Side-chain preferences of a minibinder against a peptidase C39-like protein

The starting design is a 68-residue, three-helix minibinder, modelled with its first two helices lying against a peptidase C39-like domain-containing protein from Actinomycetes. Every structure and binding outcome here comes from computation, not from experiment.

Target sequence: MLAWGVDFTAAELRTGVRQTDGFTCGPTVAMVASALLDPAYADGVADYGAEQHRIHAAANRIWPRKLGTTPWGVAATITAHAAELGTRYGWRLFRGRRDHLADVCAAVDTGWPVAMLVGKGVPRHWVLITAHPQETVLRCFEPGSGQVREVAIEEIQQHRIPRLGFPRAYALVLPTG

Starting design: LSPAETRFFKREFRRSRRFRSQLAGALREDGESDAEIQRVLAGIREPFAAAARADPEYAVLLRELEAQ

Predicted complex (target, then binder):
């Protein structure tokens, strides 16, 4: 029996967890981040597909499902699990070419995954930054494919991130206190 | 619309407005054209517009919020 949060490797991320439709990318990255931070939650999730829909429904049950998951919605979802570790998640804008993502790197280096909102012309997709394997490289879980991709920080800065399928970052969701 | 649905819609709209205002500033500083900025913001507004098209009660609420 594999402990869900302990075995969140690149291989397991690629084989087991992906978004089930076009609206659950945010819920999926929030679920994975929560599972990485909260072993009891990870152990309690019996069905990844059902759980991402539960998160989506909680964020959107009262009104139209087309709104997707906002930066503050992703932050609130992860905070429910990070708060047990004494930390709250918030969001900030990506600052463009001058953003070296130092706070992102620092967060991931100390065990805090970071969600990133990307898109082409419109913010429309979420990915989860889970590791910082080299000074200039981030490892991103991409929930559409369920694959883990390595992305250069320079690619993010230059608005050209071919491995994520969307060229531009818009916002980050990370620990803020 | 129930009171809970109304409160949720209003809260999400106000947060979206703040996000859009800040994002417009960031995109402008990053050198994006006004046309591109408006295209991005319209995309972020789209879920609210879609709700309004599907339901006249949301259309009234959205119109009121946009007037503020």
């Amino acid at each position: 029996m594999l402990a869900w949060g302990v075995d969140f490797t690149a291989a397991e991320l690629r084989t087991g967890v992906r978004q089930t439709d076009g609206f659950t990318c945010g819920p999926t990255v929030a679920m994975v981040a929560s599972a990485l931070l909260d072993p009891a939650y990870a152990d309690g999730v019996a069905d990844y597909g059902a759980e991402q829909h539960r998160i989506h429904a909680a964020a959107n049950r009262i009104w139209p499902r087309k709104l997707g998951t906002t930066p503050w919605g992703v932050a609130a979802t992860i905070t429910a699990h990070a708060a047990e570790l004494g930390t709250r998640y918030g969001w900030r804008l990506f600052r463009g070419r001058r953003d070296h993502l130092a706070d992102v790197c620092a967060a991931v280096d100390t065990g805090w995954p970071v969600a990133m909102l990307v898109g082409k012309g419109v913010p429309r997709h979420w990915v989860l930054i889970t590791a910082h394997p080299q000074e200039t490289v981030l490892r991103c879980f991409e929930p559409g494919s369920g694959q883990v991709r390595e992305v250069a920080i320079e690619e993010i800065q230059q608005h050209r991130i071919p491995r994520l399928g969307f060229p531009r970052a818009y916002a980050l969701v990370l620990p803020t206190g | 619309l129930s009171p809970a649905e109304t409160r949720f819609f209003k809260r999400e709209f106000r947060r979206s407005r703040r996000f859009r205002s800040q994002l417009a500033g960031a995109l402008r500083e990053d050198g994006e054209s006004d046309a591109e900025i408006q295209r991005v913001l319209a995309g972020i507004r789209e879920p609210f517009a879609a709700a309004a098209r599907a339901d006249p009660e949301y259309a009234v609420l959205l119109r009121e919020l946009e007037a503020q």

On helix 1, binder Glu12, Arg15, Ser16 and Phe19 gather around target Trp72, while binder Phe19 and Leu23 cover target Leu93. Binder Asp30 and Glu32 form salt bridges with target Arg168. Helix 2 meets the target loops carrying Trp63, Leu67 and Pro123, and Tyr58 of binder helix 3 hydrogen-bonds to the backbone of target Ile62. Each variant is built from and compared with the reference, the best design so far.

1. R15Y ranks lower than the starting design, which stays the reference. Binder Arg15 lies against target Trp72, whereas the tyrosine variant cannot be placed on the target with confidence. Arginine can lay its positive charge over an aromatic ring, an interaction that tyrosine may fail to replace.

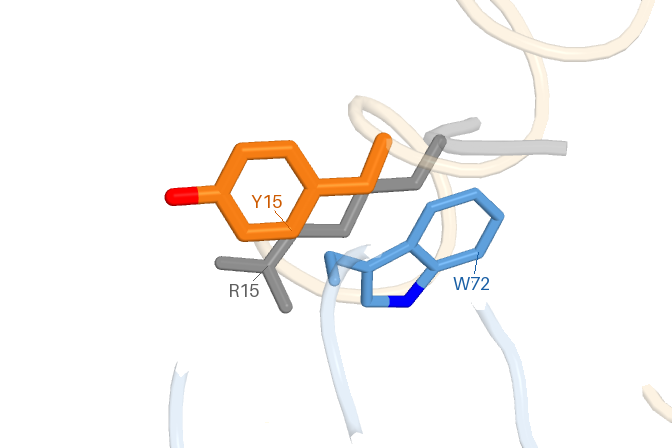
R15Y beside target Trp72, with the old side chain in gray, the new one in orange and the target in blue. Only one of the repeated predictions is pictured each time, with dashes for its possible hydrogen bonds; the discussion ignores those that don't recur across predictions.

2. D30E is predicted to bind better and becomes the reference. At the end of helix 1, binder Asp30 pairs with target Arg168 and hydrogen-bonds to target His159. Glutamate gives up that salt bridge but keeps the histidine bond, meets target Gly96 and hydrogen-bonds to the backbone of target Arg97. Its extra methylene probably brings the carboxylate within reach of this loop.

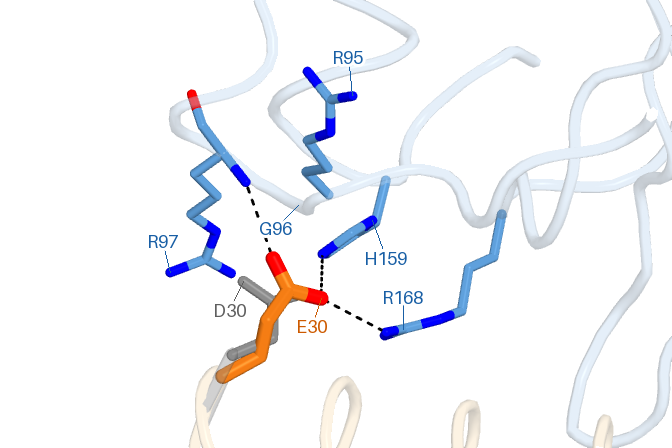
D30E with target Arg95, Gly96, Arg97, His159 and Arg168.

3. L27S is computed to be unfavorable and is not kept. Binder Leu27, in helix 1, only grazes target Arg168, as does serine, so the contacts do not explain the loss. Leucine may instead support the binder's own fold.

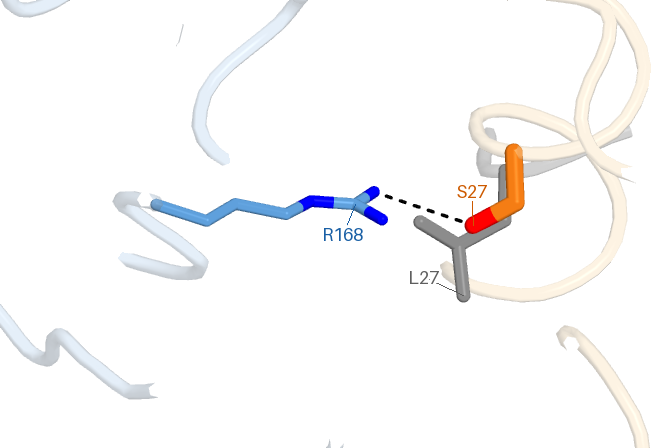
L27S near target Arg168.

4. F8D with L27D ranks far lower, and both are dropped. In the reference, binder Phe8 rests against target Ile62, and binder Leu27 brushes target Arg168. The variant has no reliable placement. Trading hydrophobic side chains for short acids could both remove nonpolar contact and weaken helix 1, but neither mutation can be blamed alone.

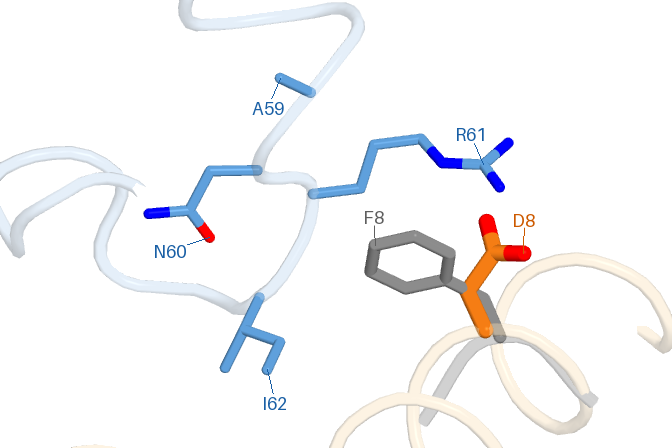
F8D, with the variant laid onto the earlier design's pose, near target Ala59, Asn60, Arg61 and Ile62.

5. S16D leaves the ranking about the same, so the reference keeps serine. Either side chain at this helix 1 position touches target Trp72, suggesting that a small residue fits here with or without a negative charge.

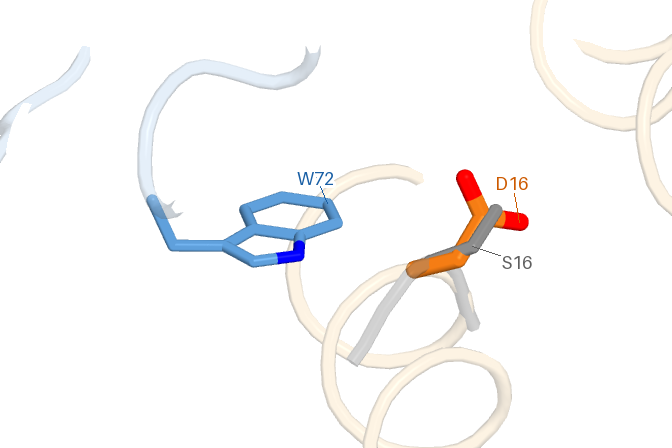
S16D beside target Trp72.

6. V60E is computed to be roughly neutral and is not carried forward. Neither valine nor glutamate at this helix 3 position makes lasting contact with the target, which probably explains why the added charge matters so little.

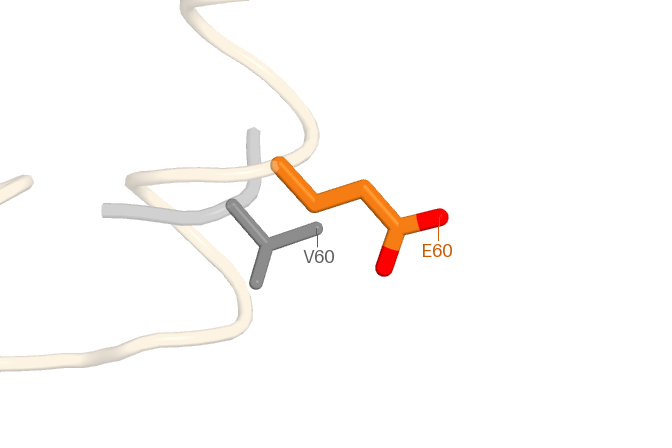
V60E, with no target residue close enough to be drawn.

7. R15V is predicted to bind far worse, and the reference stands. Binder Val15 still touches target Trp72, as arginine does, so contact alone is not enough. As with tyrosine, the loss of a long, positively charged side chain may be the cost. Valine's branching near the backbone also suits a helix poorly.

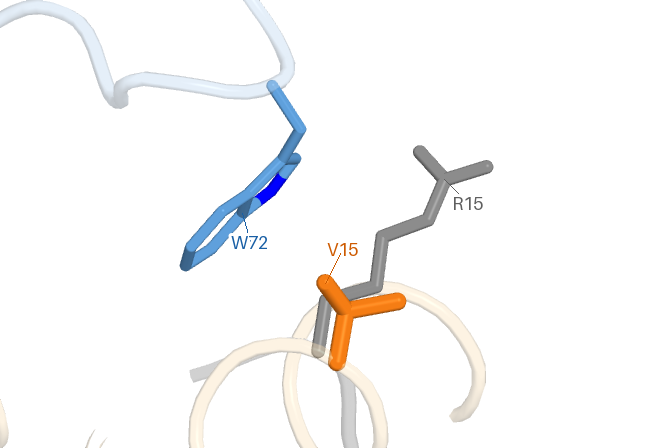
R15V beside target Trp72.

8. A51V ranks about level with the reference and is set aside. In helix 2, binder Ala51 scarcely reaches target Trp63, while valine sits against both target Trp63 and Pro64. The added nonpolar contact brings no clear predicted gain.

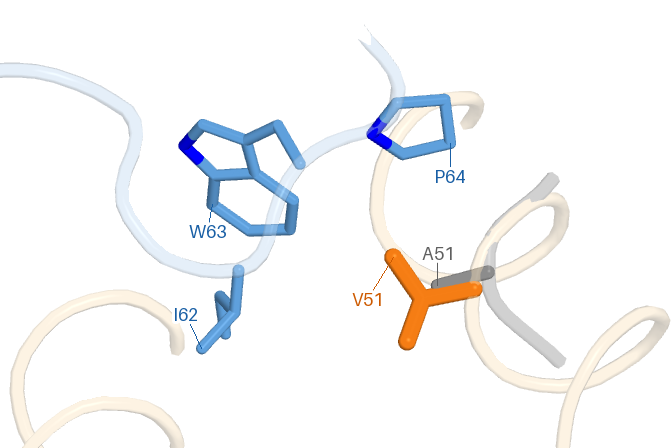
A51V with target Ile62, Trp63 and Pro64.

9. R15P with A54G is computed to be strongly unfavorable, and neither is kept. Binder Pro15 loses arginine's contact with target Trp72, and the binder sits differently on the target. Binder position 54, in helix 2, has no persistent target contact before or after. Proline and glycine both tend to destabilize helices, so either may contribute.

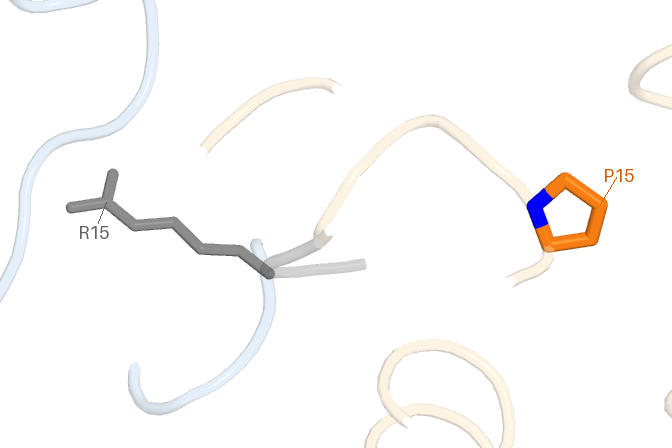
R15P, with the old binder laid onto the new pose and no target residue close enough to be drawn.

10. E12P ranks far lower and is discarded. Binder Glu12 hydrogen-bonds to target Trp72, but with proline no dependable binding arrangement is predicted. Proline lacks both the carboxylate and a backbone amide hydrogen, so it probably removes that bond and distorts helix 1 as well.

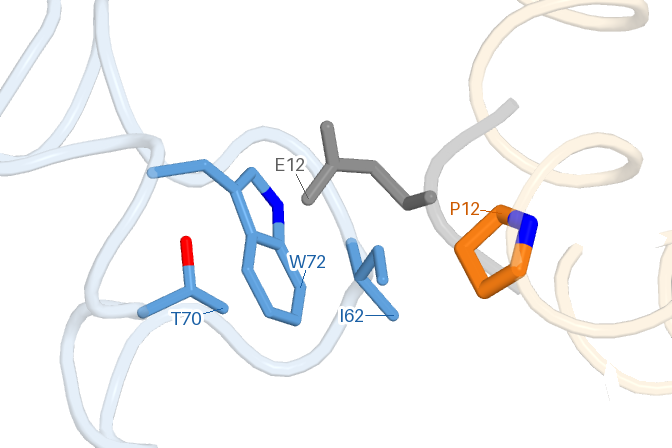
E12P, with the variant laid onto the earlier design's pose, near target Ile62, Thr70 and Trp72.

11. F13Y with A26V is predicted to bind better, and both join D30E in the reference. Both lie in helix 1, where position 13 makes no sustained target contact with either ring. Binder Ala26 only skims target Leu93, whereas valine settles against target Leu93 and Arg95. Better filling of this space is a plausible cause, although neither mutation is tested alone.

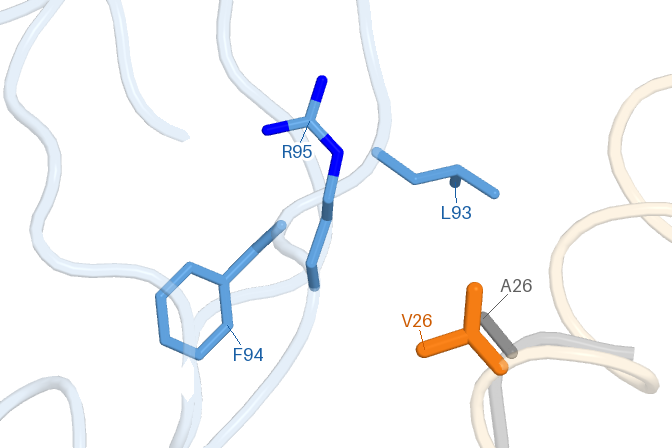
A26V with target Leu93, Phe94 and Arg95.

12. L27E ranks lower than the new reference and is not adopted. Where leucine hardly meets target Arg168, glutamate forms a salt bridge with it, and binder Gln22 gains contact with target Leu93. These gains do not explain the result. Together with the serine and aspartate variants, it suggests that hydrophobic character at binder position 27 matters more than a charge pair.

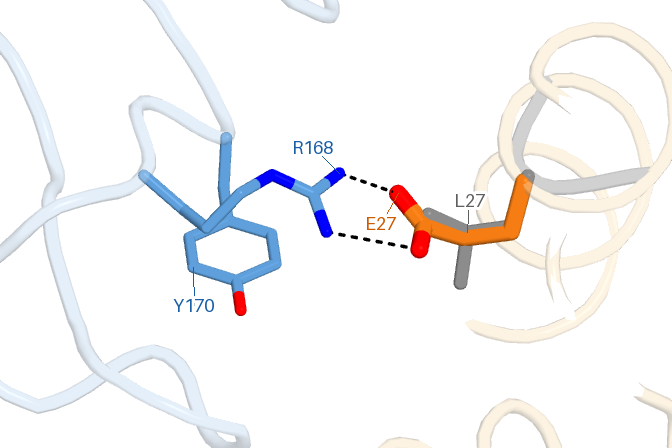
L27E with target Arg168 and Tyr170.

13. S16W with P47V is predicted to bind much worse, leaving the reference unchanged. Binder Trp16 touches target Trp72, as serine does. In helix 2, binder Pro47 lies against target Trp63 and Leu67, but valine retains only the leucine. Crowding at position 16, the lost contact at position 47, or both could be responsible.

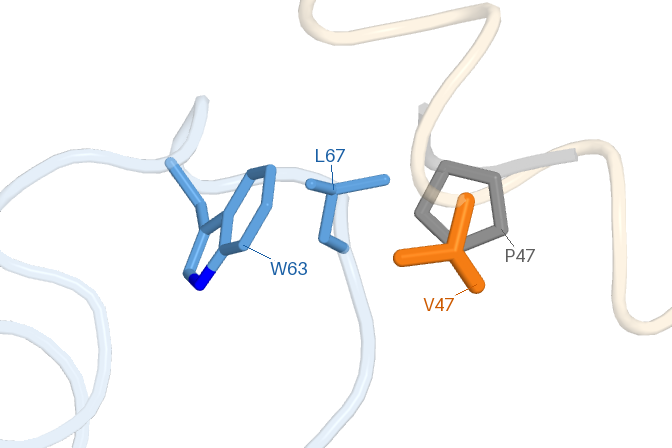
P47V with target Trp63 and Leu67.

14. V26F is computed to be highly unfavorable, so valine stays. Phenylalanine keeps contact with target Arg95 but trades target Leu93 for Gly96. Binder Glu30 loses its own contact with that glycine and its hydrogen bond to the backbone of target Arg97. The large ring appears to displace the glutamate from the loop, and a new contact between binder Phe8 and target Arg61 does not compensate.

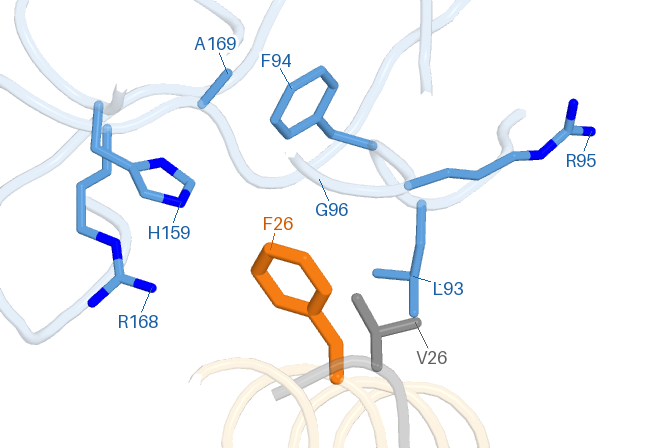
V26F with target Leu93, Arg95, Gly96 and nearby residues.

15. P47L ranks lower, and the reference keeps proline. Like valine at this position, leucine holds on to target Leu67 but loses target Trp63. This single mutation supports the inference that proline's compact ring fits this target loop better than a branched side chain does.

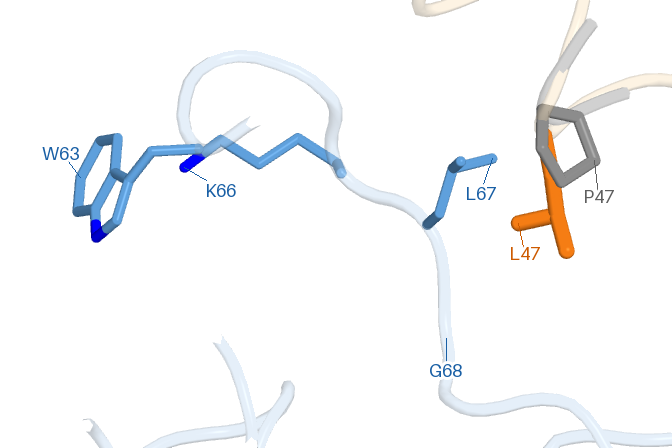
P47L with target Trp63, Lys66, Leu67 and Gly68.

The best design overall carries F13Y, A26V and D30E. It ranks far higher than the start, and its interface is predicted with confidence.

Final design: LSPAETRFFKREYRRSRRFRSQLAGVLREEGESDAEIQRVLAGIREPFAAAARADPEYAVLLRELEAQ

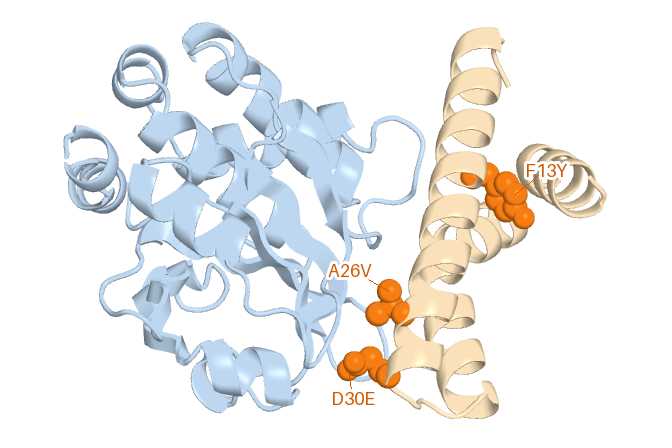
The final complex, with the target in pale blue, the binder in pale orange and the side chains that differ from the start as orange spheres.

The predictions favor a binder that presents an unbroken helix to target Trp72, with a hydrogen-bonding glutamate at binder position 12 and arginine at 15. Serine or aspartate serves at 16. Further along, binder Phe19 and Leu23 cover the nonpolar surface around target Leu93, joined by a modest hydrophobic side chain such as valine at 26. Glutamate is preferred to aspartate at binder position 30, where it reaches target Gly96, Arg97 and His159, while binder Glu32 pairs with target Arg168. Target Trp63 is met by binder Phe8, Phe9, Phe48 and the compact Pro47.

On the binder, the predictions argue against proline within helix 1, tyrosine or valine at 15, a bulky ring at 26, polar replacements for Leu27 and branched replacements for Pro47. An added contact is not in itself a predicted improvement.